# A helical minibinder on a SpoVT-AbrB domain

The binder covers a stretch of strands and loops on a SpoVT-AbrB domain-containing protein from Cytobacillus firmus, a surface that mixes nonpolar and charged side chains. It starts as a 64-residue design that lays two helices against this face.

Target: MYVKKLTKNGQILLPAAIYRLLGIKDGEFVFIYEEDNQLVVSNLPEDDHLNKCIFRNGKLSIPMELRNILKIDTNTLLLLQAYPEKGFIKIMKFIENQAHNLEHGL

Starting binder: ESITTAEMMKILEQLIAQLKKEIAEAEKEMEEGEEEDEDEEEDIEQMKELLKELEKYLEKLKSQ

Predicted starting complex, target first:
Amino acid sequence: MYVKKLTKNGQILLPAAIYRLLGIKDGEFVFIYEEDNQLVVSNLPEDDHLNKCIFRNGKLSIPMELRNILKIDTNTLLLLQAYPEKGFIKIMKFIENQAHNLEHGL
Amino acid sequence: ESITTAEMMKILEQLIAQLKKEIAEAEKEMEEGEEEDEDEEEDIEQMKELLKELEKYLEKLKSQ
Repeated sequence: MYVKKLTKNGQILLPAAIYRLLGIKDGEFVFIYEEDNQLVVSNLPEDDHLNKCIFRNGKLSIPMELRNILKIDTNTLLLLQAYPEKGFIKIMKFIENQAHNLEHGL
Repeated sequence: ESITTAEMMKILEQLIAQLKKEIAEAEKEMEEGEEEDEDEEEDIEQMKELLKELEKYLEKLKSQ
């Protein structure tokens, strides 16, 4: 499990261990979609209307629509988990303690 | 399912350890490669800033 932040250009740096293990190569398109309030990145085609993003220089560009839906910006901590047996990566927000959100809301 | 403070501290320790390894590997590859790769330098600097942020979070949790 890895931690990252979005770059200023809307990209996420994939750890070398992850993209080598999944066999994702520089210049390849991969599929990216939202599922259960998480991002799923897969190099296996499931549906041709899914968003594609290019993997280049160790980075993935996350589409603006997905960043808006999930409320991801350059300050959001992102957890990356590889599932190489299944051929995908899950990316989720690292959410601080829920108490911070409710501490003064009453 | 909410995460307990103890579980969060374990996760942070694992993430910090993994990020340190990732930074060390990236620095080694940059040292062996071409020095003019500005994108690699920026990526490493971003990871180092993130590491400092995670270490601060862990210290805050330990002090509570």

Every structure and binding effect here is a model's prediction, presumably a reasonable guess but never a measurement. Each round mutates the incumbent, the best design so far. Mutations come in pairs, so their individual effects are uncertain.

## The strand face and its edges

Problem 1. In which direction do E to D at position 29 and M to F at position 47 push predicted binding?

Solution. Sharply downward. In the incumbent, E29 on helix 1 forms a salt bridge with target R20, and M47 on helix 2 rests against target L13. The variant cannot be placed confidently. A shorter acid may fall short, or a rigid ring may fit poorly.

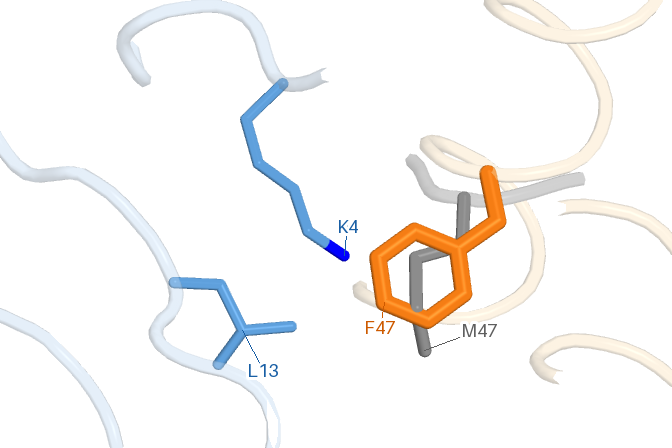
M to F at position 47 near target K4 and L13, with the old side chain gray, the new one orange and target residues blue. Here and below, any dashes link polar atoms that lie close in one sampled model; the text goes by what most predictions agree on, which may be fewer bonds.

Problem 2. With Q to A at position 18 and L to Y at position 50, would predicted binding remain the same?

Solution. No, it would fall steeply. Binder Q18 leans on target Y2, while L50 lies along target V3, K4 and K5. No reliable complex emerges, perhaps because alanine gives up contact or tyrosine crowds the strand.

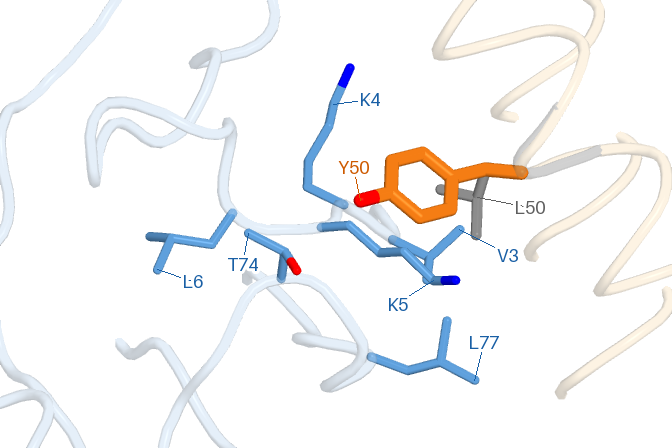
L to Y at position 50, overlaid on the earlier pose, near target V3, K4 and K5.

Problem 3. Up, down or flat: how do L to I at position 15 and L to Y at position 54 affect predicted binding?

Solution. Far down. Binder L15 nestles among target M1, Y2, V3 and L79, and L54 meets V3 from the other helix. The model finds no convincing arrangement, suggesting that this patch is sensitive to shape.

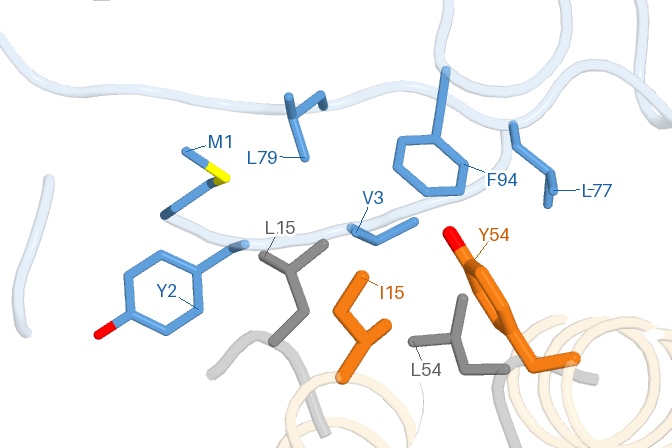
L to I at position 15 and L to Y at position 54, near target Y2, V3 and L79.

## Around target K59 and E96

Problem 4. What's the verdict on D to E at position 43 and Y to N at position 57, both on helix 2?

Solution. Unfavourable, with weaker predicted binding. Binder E43 keeps aspartate's contact with target L13 and salt bridge to K59. Asparagine still hydrogen-bonds to target E96 but loses the ring's packing. Binder contacts with target Y2, P15 and L13 also lapse elsewhere, suggesting a looser fit.

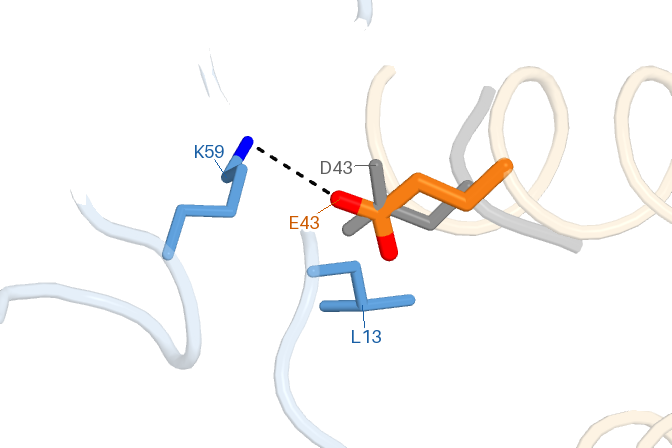
D to E at position 43, near target L13 and K59.

Problem 5. Keep, cut or indifferent: E to R at position 53 and Y to H at position 57?

Solution. Cut; predicted binding is much worse. Binder E53 pairs with target K5, and Y57 hydrogen-bonds to target E96. The variant has no dependable pose, plausibly because arginine puts a positive charge beside a lysine.

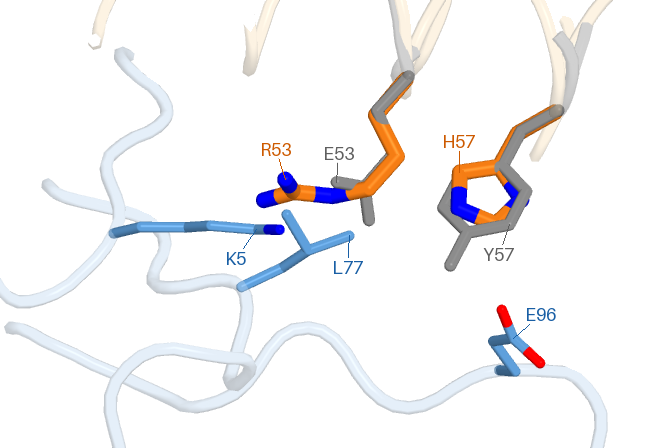
E to R at position 53 and Y to H at position 57, overlaid on the earlier pose, near target K5, L77 and E96.

Problem 6. Do E to S at position 1 and Y to K at position 57 strengthen, weaken or preserve binding?

Solution. They strengthen it, by the model's estimate, and both carry forward. Binder position 1, in a loop, makes no lasting contact either way. Binder K57 trades a hydrogen bond for a salt bridge with target E96 and also lies against L77. This probably explains the gain, although binder L54 slips off target V3.

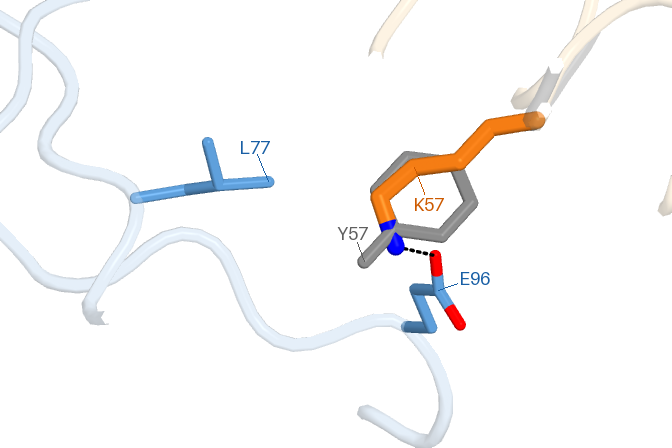
Y to K at position 57, near target L77 and E96.

## Along the target's N-terminal strand and loop

Problem 7. Which way do L to I at position 15 and Q to F at position 18 move predicted binding?

Solution. Steeply downward. Both replace helix 1 residues that touch target Y2, and the model cannot settle on a placement. Isoleucine branches close to the backbone and may not fill leucine's space, though the new ring could also interfere.

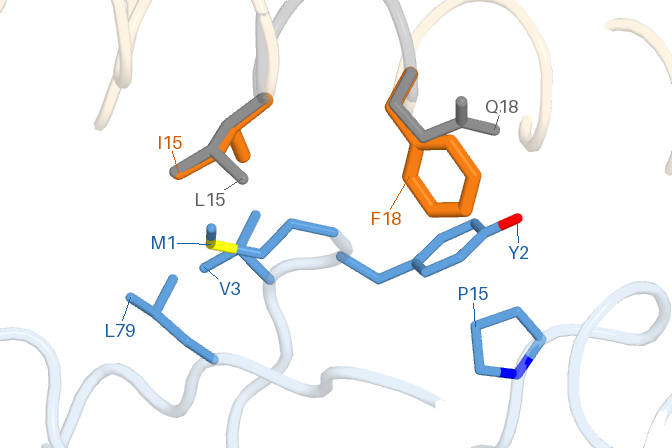
L to I at position 15 and Q to F at position 18, overlaid on the earlier pose, near target M1, Y2 and V3.

Problem 8. If E to D at position 22 and Q to S at position 46 were the only differences, would predicted binding hold?

Solution. No, it would decrease greatly. Binder D22 touches target Y2 but loses glutamate's salt bridge to K4 and contact with P15. Binder Q46 only grazes target K5, L6 and T7 in this incumbent, and serine makes no persistent contact. Both replacements seem too short.

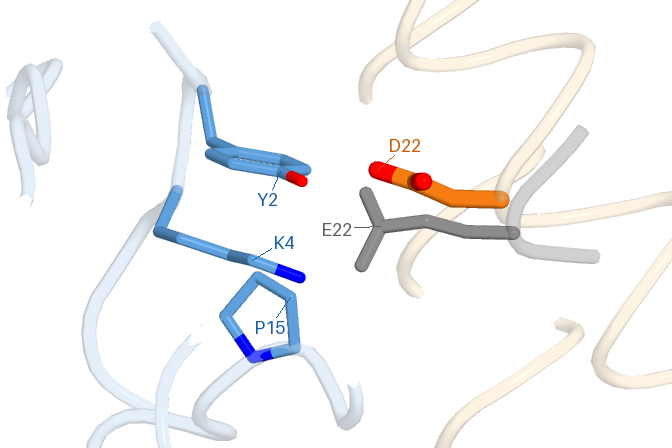
E to D at position 22, near target Y2, K4 and P15.

Problem 9. Up, down or flat for predicted binding: D to E at position 39 and Q to H at position 46?

Solution. Up, and this becomes the incumbent. Two glancing contacts on helix 2 turn substantial. The longer binder E39 hydrogen-bonds to target N57 and forms a salt bridge with K59. Binder H46 hydrogen-bonds to the backbone of target K5 and sets its ring against K5, T7 and L13. Either mutation could supply the gain.

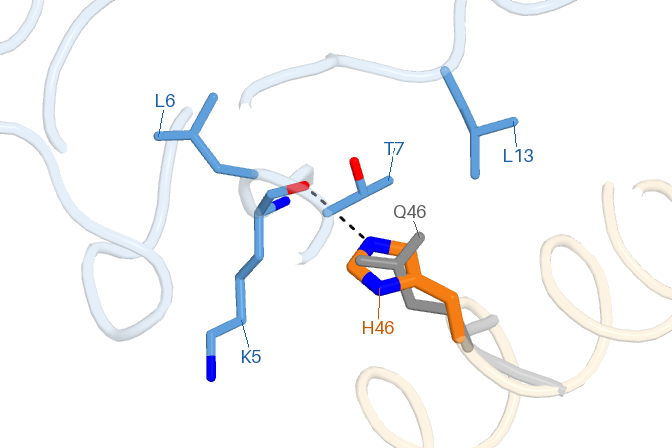
Q to H at position 46, near target K5, T7 and L13.

Problem 10. What's the verdict on L to S at position 12 and D to A at position 43?

Solution. Strongly unfavourable for predicted binding. Binder L12 covers target F94, while D43 touches target L13 and pairs with K59. The variant gives up a nonpolar side chain and a complementary charge, which may be why its placement is uncertain.

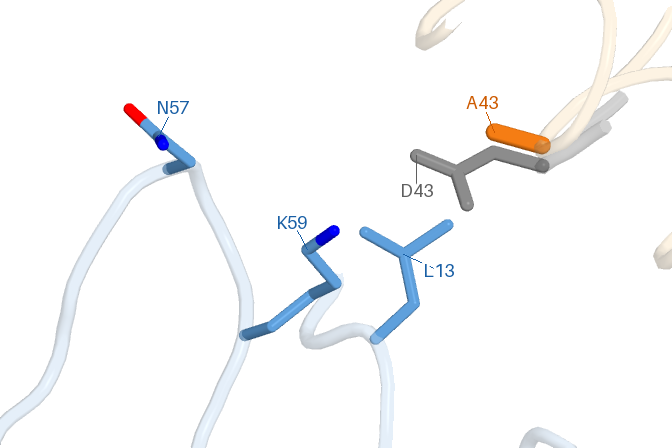
D to A at position 43, near target L13, N57 and K59.

Problem 11. Keep, cut or indifferent: H to Q at position 46 and L to N at position 54?

Solution. Cut; predicted binding drops heavily. Binder H46 holds the loop at target K5, and L54 now contacts target V3 and L77. No trustworthy complex forms. Earlier incumbents dock with Q46, so suspicion falls on placing polar asparagine against nonpolar neighbours.

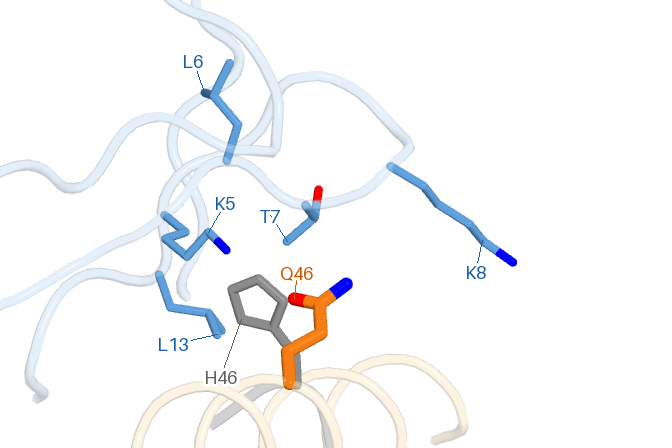
H to Q at position 46, overlaid on the earlier pose, near target K5, T7 and L13.

## The binder's N-terminus and the central contacts

Problem 12. Do I to L at position 3 and E to A at position 32 strengthen, weaken or preserve binding?

Solution. They roughly preserve it, by this estimate, so the incumbent stays. Neither original residue holds on to the target. Binder L3 merely brushes target Q98, A99 and L102, and A32 stays clear, so both sites appear peripheral.

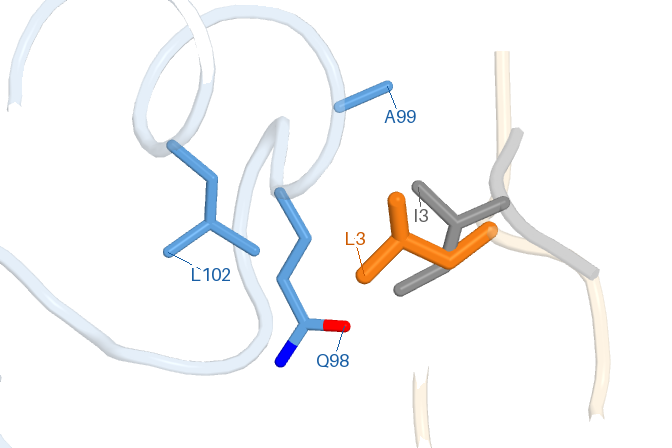
I to L at position 3, with the old binder overlaid on the new pose, near target Q98, A99 and L102.

Problem 13. In which direction do L to F at position 15 and E to R at position 53 push predicted binding?

Solution. Far downward, with no credible pose. Phenylalanine may overfill binder L15's site beside target V3 and L79, while arginine replaces the acid paired with target K5. Either could be responsible.

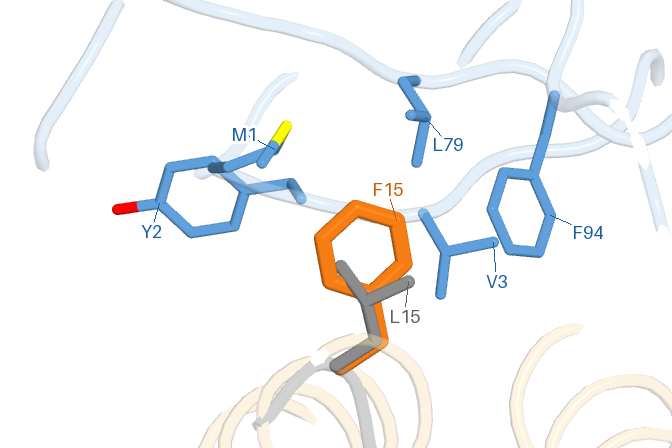
L to F at position 15, overlaid on the earlier pose, near target Y2, V3 and L79.

Problem 14. With Q to H at position 14 and L to I at position 50, would predicted binding remain the same?

Solution. Yes, approximately, and neither mutation is kept. Binder H14 skims target M1, where glutamine had no stable contact. Binder I50 covers target V3, K4 and K5 as leucine does, apparently a fair exchange of equal-sized side chains.

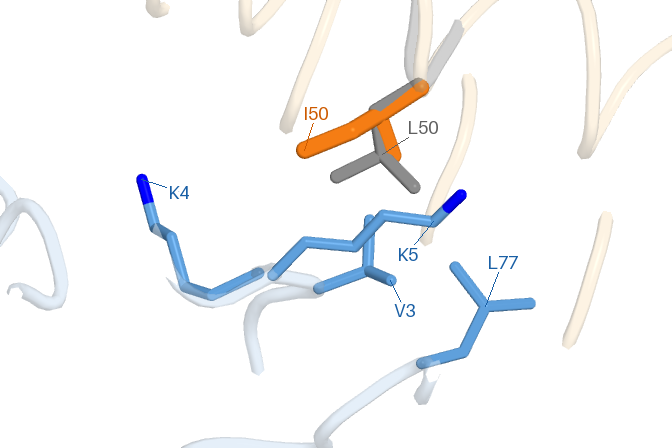
L to I at position 50, near target V3, K4 and K5.

Problem 15. Up, down or flat: how do S to L at position 2 and I to L at position 3 affect predicted binding?

Solution. Essentially flat; the incumbent stands. The previously unengaged binder loop now sets L2 against target Q98 and L102, with L3 grazing Q98 and A99. The contacts do not explain why this extra packing brings no gain.

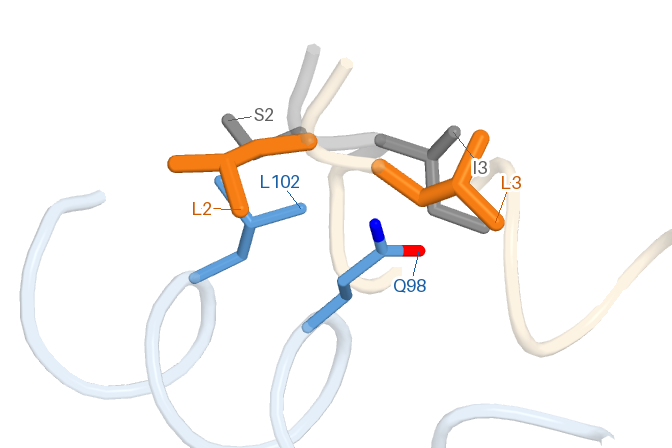
S to L at position 2 and I to L at position 3, near target Q98 and L102.

## Around target V3

Problem 16. What's the verdict on L to I at position 50 and K to R at position 57?

Solution. Neutral: predicted binding hardly changes, and the incumbent remains. Binder I50 keeps leucine's partners, while R57 matches lysine's contact with target L77 and salt bridge to E96. Either long, positive side chain seems to serve.

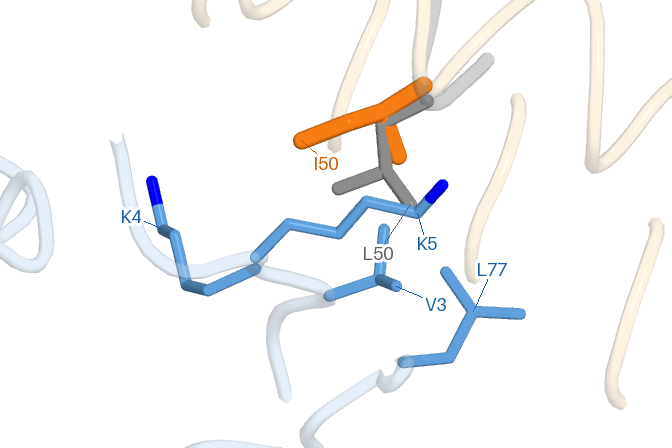
L to I at position 50, near target V3, K4, K5 and L77.

Problem 17. Keep, cut or indifferent: L to M at position 50 and E to A at position 53?

Solution. Cut; predicted binding worsens greatly. Binder L50 and E53 both touch target K5, and the variant cannot be docked convincingly. Alanine, like arginine, removes the acid that pairs with K5, though flexible methionine may also pack poorly.

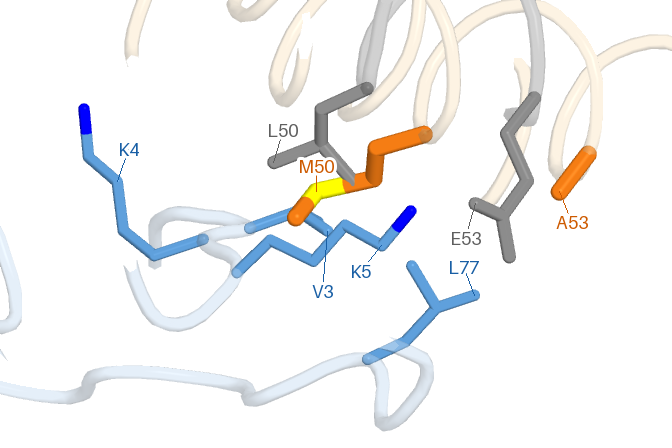
L to M at position 50 and E to A at position 53, near target V3, K4 and K5.

Problem 18. Do L to Y at position 15 and Q to V at position 18 strengthen, weaken or preserve binding?

Solution. They weaken it greatly, by this estimate. Binder Y15 keeps target Y2 and V3 and gains a hydrogen bond to K4, but loses M1 and L79. Binder V18 still touches target Y2. The new bond probably cannot repay the lost nonpolar fit.

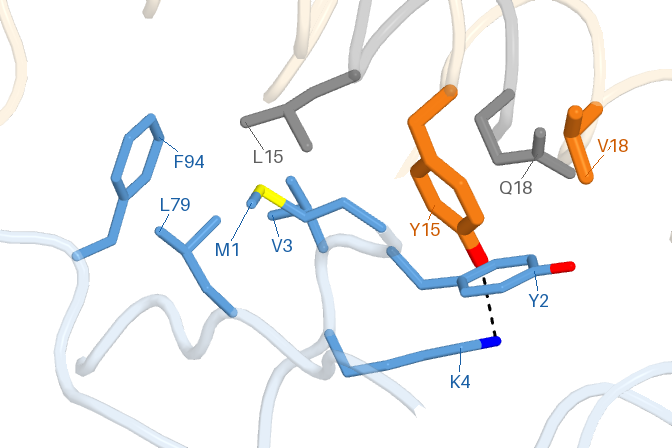
L to Y at position 15 and Q to V at position 18, near target M1, Y2, K4 and L79.

Problem 19. Which way do Q to N at position 18 and L to I at position 54 move predicted binding?

Solution. Upward, and both are kept. Binder N18 stays against target Y2, and its shorter amide adds a hydrogen bond to the backbone of M1. Binder I54 retains target V3 and L77, and binder E25 gains a salt bridge with target R20. The new polar links may account for the improvement.

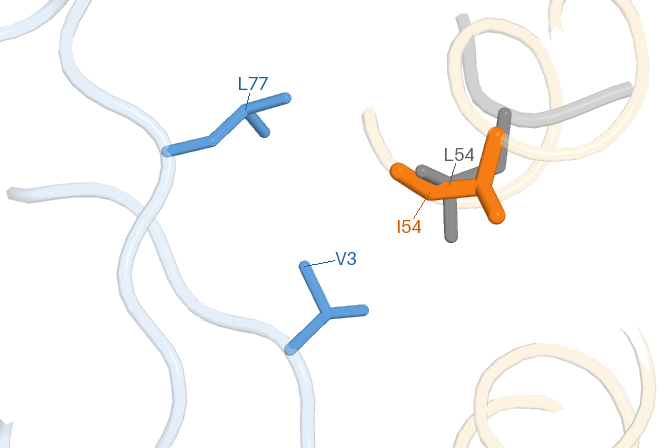
L to I at position 54, near target V3 and L77.

## What this target wants

The best design combines the mutations of rounds 6, 9 and 19. It has a confidently modelled interface and is predicted to bind far better than the start.

Final binder: SSITTAEMMKILEQLIANLKKEIAEAEKEMEEGEEEDEEEEEDIEHMKELLKEIEKKLEKLKSQ

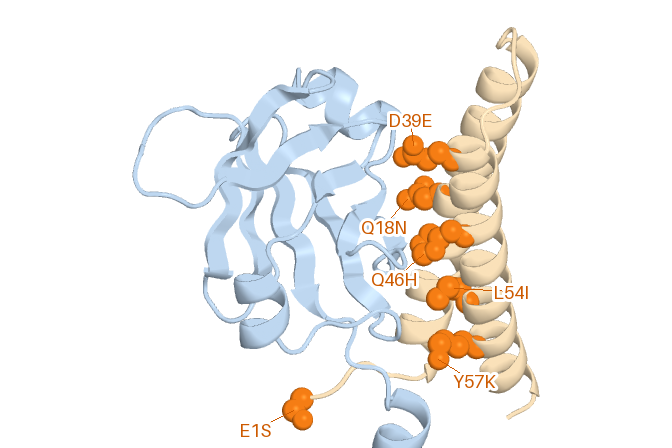
The final complex, with the target pale blue, the binder pale orange and side chains changed from the start as orange spheres.

The predictions favor a nonpolar centre of moderate-sized side chains: leucine at binder position 15, and leucine or isoleucine at 50 and 54, all meeting target V3. Binder M8 and L12 cover target F94.

Around this centre, they favor complementary charges. Binder E22 faces target K4, E25 and E29 face R20, E39 and D43 face K59, and E53 faces K5. Binder position 57 suits lysine or arginine, opposite target E96. Binder N18 and H46 add hydrogen bonds to the target backbone.

With the caution that every mutation has a partner, the predictions argue against replacing binder L15, putting rings at 47, 50 or 54, making 12 or 54 polar, shortening the acids at 22 and 29, and removing those at 43 and 53. Extra leucine at the binder's N-terminus brings no predicted benefit.